Interviewer: The target is a hemerythrin-like domain-containing protein from Magnetococcus, or possibly one domain of it: MNLTMVELGVPFMDAQHQAFVDRLTELADKPEAELLAAFPTLVSELESHFAQEEELMASCGFGAIGEHTGEHKRLLSECAMLSRFAKRGGAPAIIRFMQSELPRWFHTHLETMDAALAVHAQR

The starting nanobody, numbered sequentially along its chain, is: QVQLQESGGGLVQAGGSLRLSCAASGTTVSRDANGWYRQAPGKEREFVAAISVFGNTFYADSVKGRFTISRDNAKNTVYLQMNSLKPEDTAVYYCAVSEGRFILGGEADYWGQGTQVTVSS

The two are predicted to dock like this:
Amino acid sequence: MNLTMVELGVPFMDAQHQAFVDRLTELADKPEAELLAAFPTLVSELESHFAQEEELMASCGFGAIGEHTGEHKRLLSECAMLSRFAKRGGAPAIIRFMQSELPRWFHTHLETMDAALAVHAQR
Amino acid sequence: QVQLQESGGGLVQAGGSLRLSCAASGTTVSRDANGWYRQAPGKEREFVAAISVFGNTFYADSVKGRFTISRDNAKNTVYLQMNSLKPEDTAVYYCAVSEGRFILGGEADYWGQGTQVTVSS
Repeated sequence: MNLTMVELGVPFMDAQHQAFVDRLTELADKPEAELLAAFPTLVSELESHFAQEEELMASCGFGAIGEHTGEHKRLLSECAMLSRFAKRGGAPAIIRFMQSELPRWFHTHLETMDAALAVHAQR
Repeated sequence: QVQLQESGGGLVQAGGSLRLSCAASGTTVSRDANGWYRQAPGKEREFVAAISVFGNTFYADSVKGRFTISRDNAKNTVYLQMNSLKPEDTAVYYCAVSEGRFILGGEADYWGQGTQVTVSS
């Protein structure tokens, strides 16, 4: 997997975005059992990252906080559904999510919504 | 505000089919997790089917292969196609939507009023 990350100029965002890209890249070459085992930790990392971005949005009066938080909630809703059904036939969906859907979502989210937040926070 | 309205219930003979609809307002079904639950008299509400934000579908074991959840983004409507119906499927069926995190075990944020499905032998 060839993920490219654009630095946004907000240190914690850039550090966490890079750590996330590195993690997805590392997992791309791992057996499915290791991906499934890593899934809960990946969800926890996303939760922590989103919480920090939401704190930044509140602290700087970001006008699109509702839309941005809504996208975080929708991503985490998907993770919750996958987690709930992990042992009830959901394993293939978790693998596809980790290998394809999540990297695509992350790339788009970073280049659109996170970029807008970073510009606002640095004025 | 979110409002959910179920329709399509009724009386049907065993082996028959029904299609339930859940029309939503105040939210966009393509951006939310949607589900169907049912409750028979004297029993707890139980999970039937769900379609996730990304379009993954999930079913209770008792309905797999017989029921199909889907959604129509143009009509902002979620469907439950119920085939090969059995008397055990008799219940009030509820549409549900979740906009929040599902980490807390799957309680939905919004519920419809329910539609009765009765399957006679």

Designer: All structures and effects on binding here are computed estimates, untested by experiment.

Interviewer: What would you expect if E99D and G105D were applied together to the binder's CDR3?

Designer: Expect much stronger binding, probably. Neither original residue holds a steady contact. Now D105 forms a salt bridge with target R84, while D99 grazes target K73, S77 and A80. Binder R101 also settles against target A80, and binder F102 leaves target M81. The new charge pair is a plausible contributor, but this step cannot divide the credit. Both replacements carry forward in the current lead.

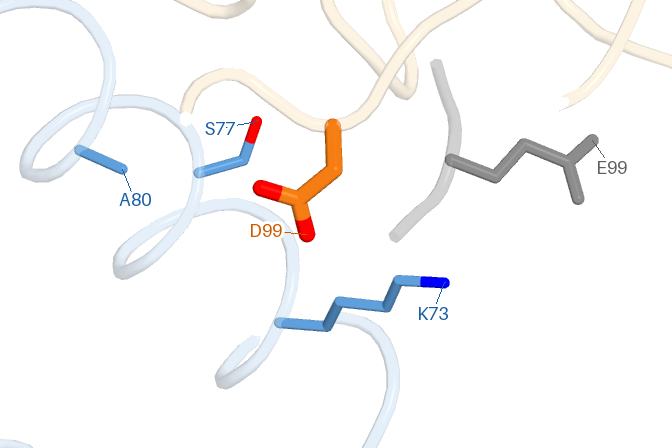
E99D beside target K73, S77 and A80, with the old side chain gray, the new one orange and the target's residues blue. The close-ups each come from a single predicted structure, whose polar contacts are dashed; the text follows the consensus of the predictions, so the two can differ.

Interviewer: Describe the change in predicted affinity from V53A, in CDR2.

Designer: Predicted affinity falls. Alanine keeps the backbone hydrogen bond to target E78 but loses valine's contact with target R74. Binder F54 picks up R74, while binder G100 loses its hydrogen bond to target S77. Valine's extra carbons probably help seat the loop against the arginine's long stem, so V53 stays.

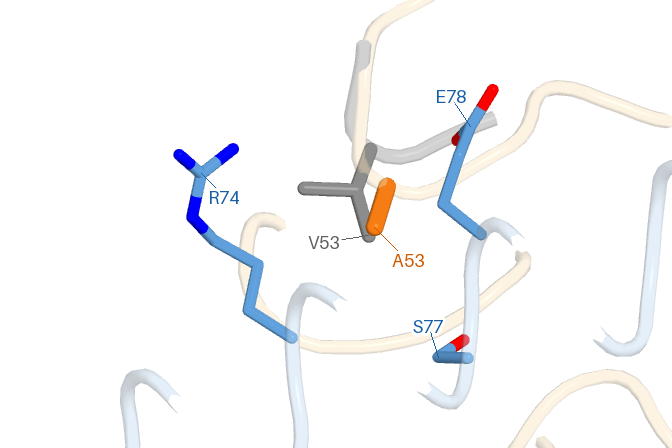
V53A with target R74, S77 and E78.

Interviewer: Is D105W predicted to improve on the current lead?

Designer: No, it is a setback. Tryptophan lies against target R84, but a neutral ring cannot replace aspartate's salt bridge. That suggests charge matters more than bulk here, and D105 remains.

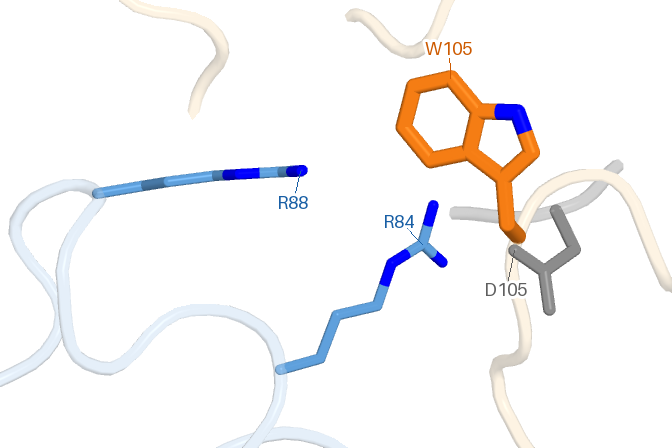
D105W with target R84 and R88.

Interviewer: Summarise the binding consequence of L104T, also in CDR3.

Designer: Reduced binding is predicted. Leucine nestles against target R84, F85 and R88, whereas the shorter, more polar threonine only brushes R84. The binder also loses G100's bond to target S77 and R101's contact with target A80. Leucine seems to steady the loop by covering the aromatic ring and arginine stems, and it is retained.

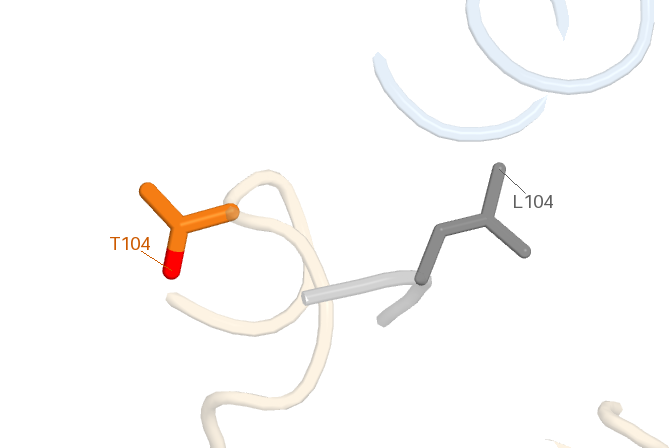
L104T, with no target residue near enough to draw.

Interviewer: If G100V went into that same loop, would the complex be more or less stable?

Designer: Much less stable, by prediction. Glycine's backbone hydrogen-bonds to target S77, but valine makes no lasting contact. Binder A33 also parts from target M81, and binder R101 from target A80. A branched side chain probably prevents the close approach or backbone shape that glycine allows. We keep G100.

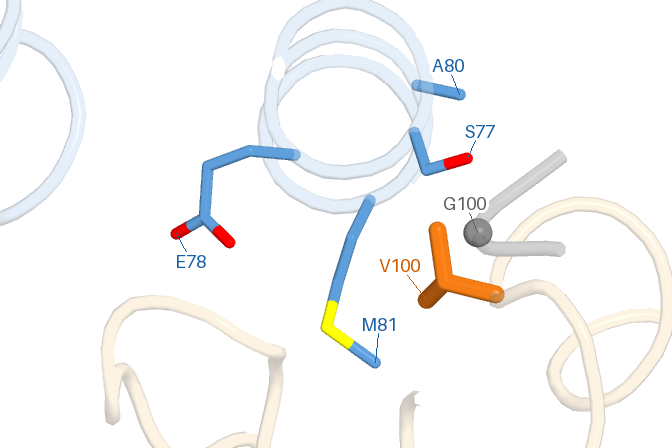
G100V with target S77, E78, A80 and M81.

Interviewer: What would you expect from F54Y, in CDR2?

Designer: Expect weaker binding, likely. Phenylalanine fits among target L75, E78, F97, E101 and W105, with its backbone bonded to E78. Tyrosine keeps that bond and adds a hydrogen bond to W105, but loses F97 and E101. New contacts elsewhere, from binder K64 to target R88 and binder D99 to target K73, do not compensate. The hydroxyl may shift the ring within this largely hydrophobic pocket, so F54 stays.

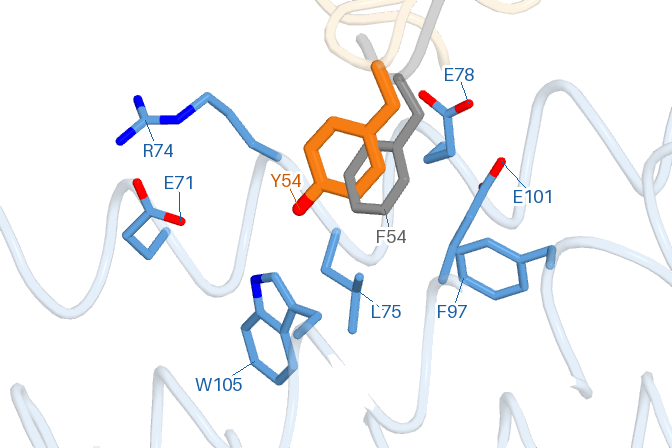
F54Y with target E71, R74, L75, E78, F97, E101 and W105.

Interviewer: How does predicted affinity change with L104Y?

Designer: It drops. Tyrosine keeps leucine's contacts with target R84 and F85 but trades R88 for M81. Binder D99 gains a salt bridge to target K73, while binder F54 loses touch with target W105. The larger ring may tilt the binder at some cost to the CDR2 pocket. Leucine remains.

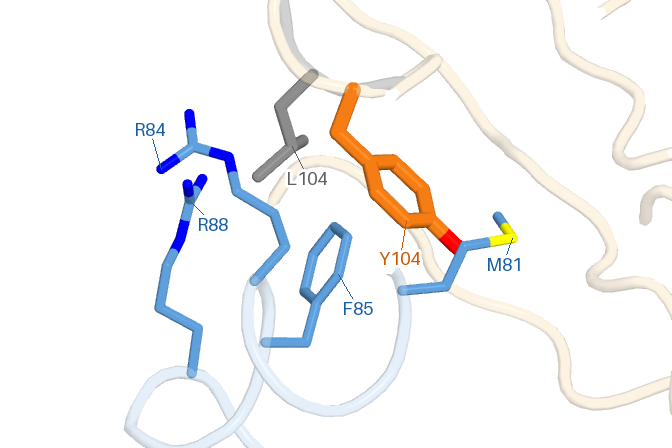
L104Y with target M81, R84, F85 and R88.

Interviewer: Would F54I be predicted to beat the current lead?

Designer: No, it does worse. Isoleucine preserves the backbone bond to target E78 and still meets E78, F97 and E101, but no longer reaches L75 or W105. Binder K64 gains a hydrogen bond to the backbone of target R88. Hydrophobicity alone appears insufficient without phenylalanine's broad, flat ring, so the lead is unchanged.

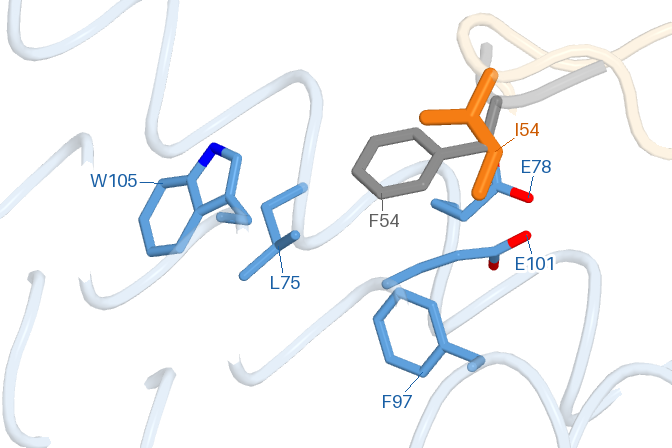
F54I with target L75, E78, F97, E101 and W105.

Interviewer: What is the consequence of L104E for binding?

Designer: Binding is predicted to weaken. An acid might seem suited to target R84 and R88, but glutamate forms only a backbone hydrogen bond with R84 and gives up leucine's packing. Binder F47 and A50 gain contacts with target R88 and F85, respectively, while binder G100 and R101 lose theirs with target S77 and A80. This position apparently needs nonpolar surface despite the nearby charges. L104 is kept.

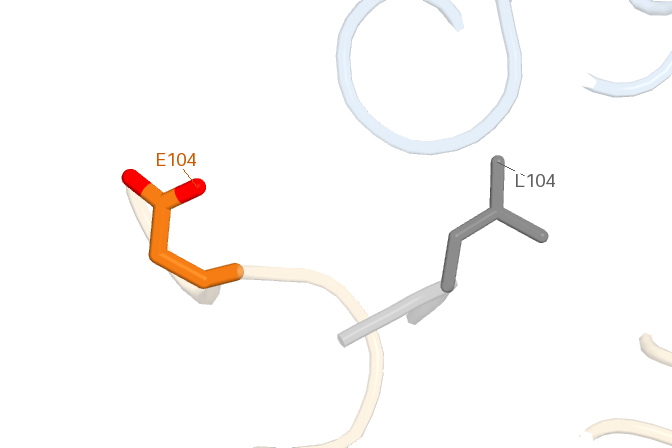
L104E, with no target residue within drawing range.

Interviewer: With D99Y and I103M together in CDR3, is the complex more or less stable?

Designer: Less stable in the model. D99 lightly touches target K73, S77 and A80, and I103 rests against target M81 and F85. Neither newcomer holds a steady contact, and binder A33 loses M81 too. Losing hydrophobic contact could explain it, but either replacement may be responsible, and neither is adopted.

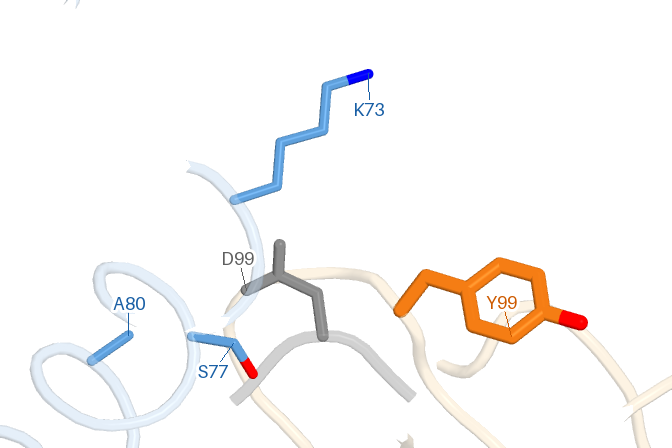
D99Y with target K73, S77 and A80.

Interviewer: What would you expect from F54R combined with I103D?

Designer: Expect far weaker binding. Arginine retains the contacts with target E78 and forms a salt bridge with target E101, but abandons L75, F97 and W105 and sits near the like charge of target R104. Binder D103 exchanges contact with target M81 and F85 for a salt bridge to R84, which binder D105 loses. Binder D99 gains a bridge to target K73, and binder F102 meets M81. The added charge pairs seem a poor trade for hydrophobic packing, though the replacements cannot be judged separately. Both are dropped.

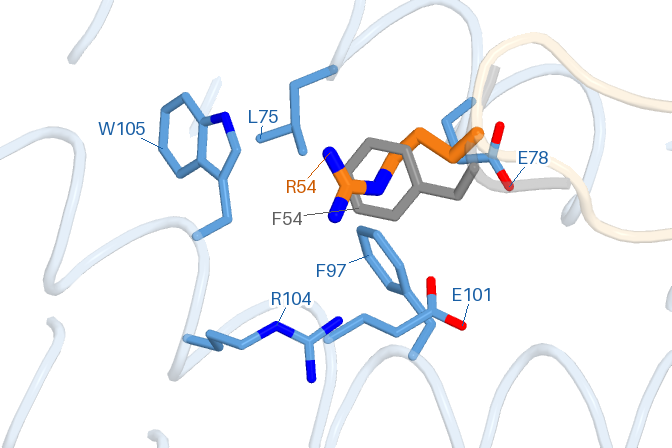
F54R with target L75, E78, F97, E101, R104 and W105.

Interviewer: Describe the change in predicted affinity from R101G, in the binder's CDR3.

Designer: Predicted affinity rises. Arginine leans on target A80 and makes a backbone hydrogen bond with R84, whereas glycine merely skims R74, S77 and M81. Its neighbours benefit: binder D99 gains a backbone hydrogen bond with target R74, and binder F102 takes over A80. Framework D61 forms a salt bridge with target R88, although binder A33 and S52 lose their packing with target M81, and binder F47 with target F85. Removing the side chain probably lets the loop settle differently. R101G joins E99D and G105D in the current lead.

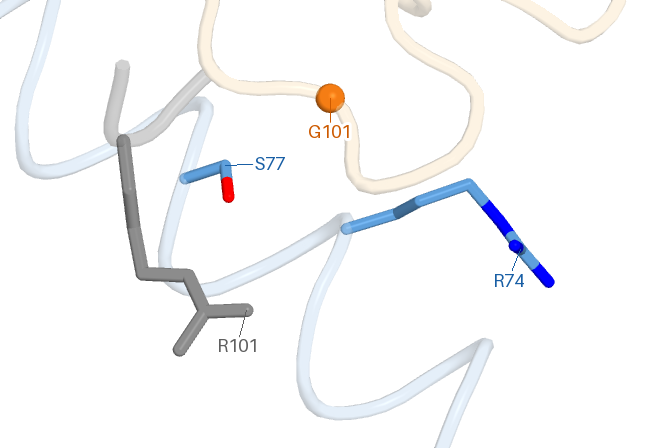
R101G with target R74 and S77.

Interviewer: Is G101F predicted to improve on this lead?

Designer: No, it is a large step backward. Phenylalanine replaces glycine's light contacts by resting on target A80, as arginine did. Binder F102 loses target A80 and M81, and binder D99 loses its bond to target R74, touching K73 instead. Binder F47 and S52 recover their earlier contacts, to no avail. Both bulky residues at 101 seem to obstruct their neighbours, so glycine stays.

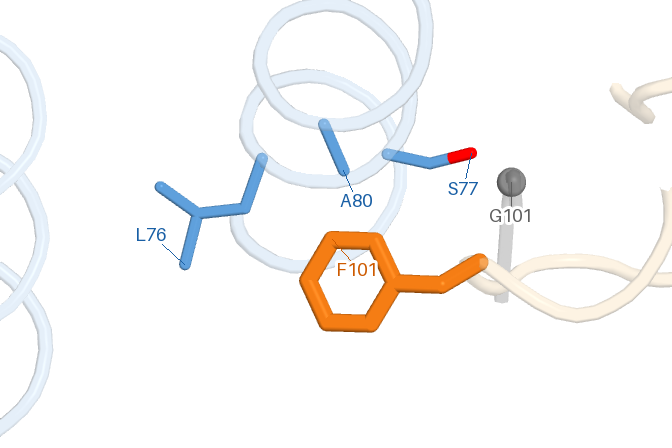
G101F with target L76, S77 and A80.

Interviewer: Summarise the binding consequence of I103L.

Designer: Sharply reduced binding is predicted. In this lead, isoleucine only grazes target M81, and leucine has no steady contact. Binder D99's bond to target R74 disappears, while binder G101 gains one to target S77 and binder F47 meets target F85. The contacts hardly explain so large an effect, though isoleucine's branching near the backbone may help shape the loop. I103 remains.

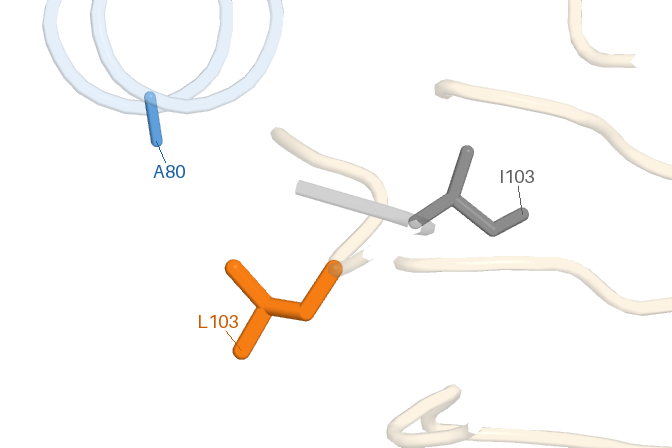
I103L with target A80.

Interviewer: If R31K in CDR1 and Y59S in CDR2 went in together, would the complex be more or less stable?

Designer: The prediction is far less stable. Lysine, like arginine, just brushes target R74. Serine keeps tyrosine's faint contact with target F85 but not with R88. The binder loses D61's salt bridge to R88 and D99's bond to R74, despite gains by its F47, S52 and V53. The damage may be indirect, and it cannot be assigned to either replacement. Neither is kept.

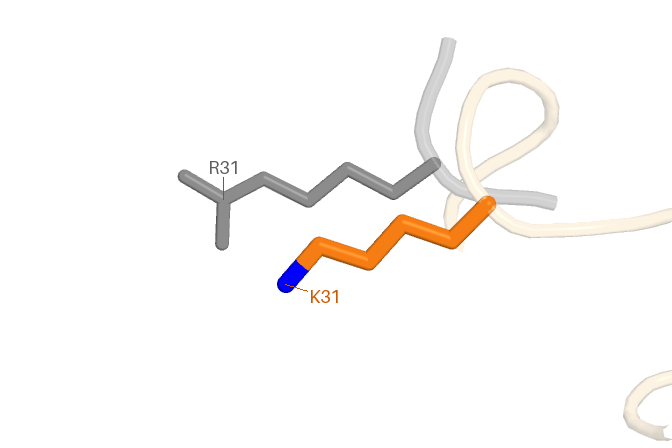
R31K, with no target residue close enough to show.

Interviewer: Which design is best overall?

Designer: The one carrying E99D, R101G and G105D, which has a confidently modelled interface and is predicted to bind far better than the start: QVQLQESGGGLVQAGGSLRLSCAASGTTVSRDANGWYRQAPGKEREFVAAISVFGNTFYADSVKGRFTISRDNAKNTVYLQMNSLKPEDTAVYYCAVSDGGFILDGEADYWGQGTQVTVSS

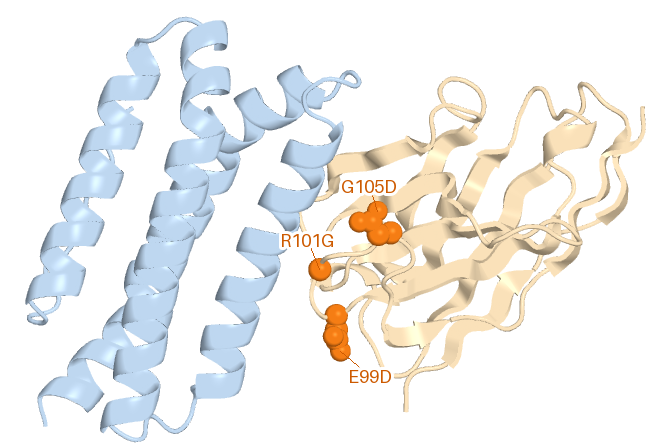
The whole final complex, with the target pale blue, the binder pale orange and the side chains that differ from the start as orange spheres.

Interviewer: What does this target want from a binder?

Designer: In CDR2, the predictions favor phenylalanine at 54, filling the pocket of target L75, F97, E101 and W105, and valine at 53 against target R74. Small polar residues at binder 52 and 56 hydrogen-bond to target E78, and binder F58 covers target M81, L82 and F85, although those positions are not varied here.

In CDR3, they favor glycines at 100 and 101, apparently letting binder D99 and G100 make backbone bonds with target R74 and S77 while binder F102 covers target A80 and M81. They also favor isoleucine at 103, leucine at 104 against target M81, R84 and F85, and aspartate at 105 to pair with R84. Framework D61 and K64 hold target R88.

The predictions argue against bulk at 100 or 101, losing the acid at 105, and trading the close nonpolar fit at 54 or 104 for polar groups or other shapes. Even a conservative replacement such as I103L can be costly.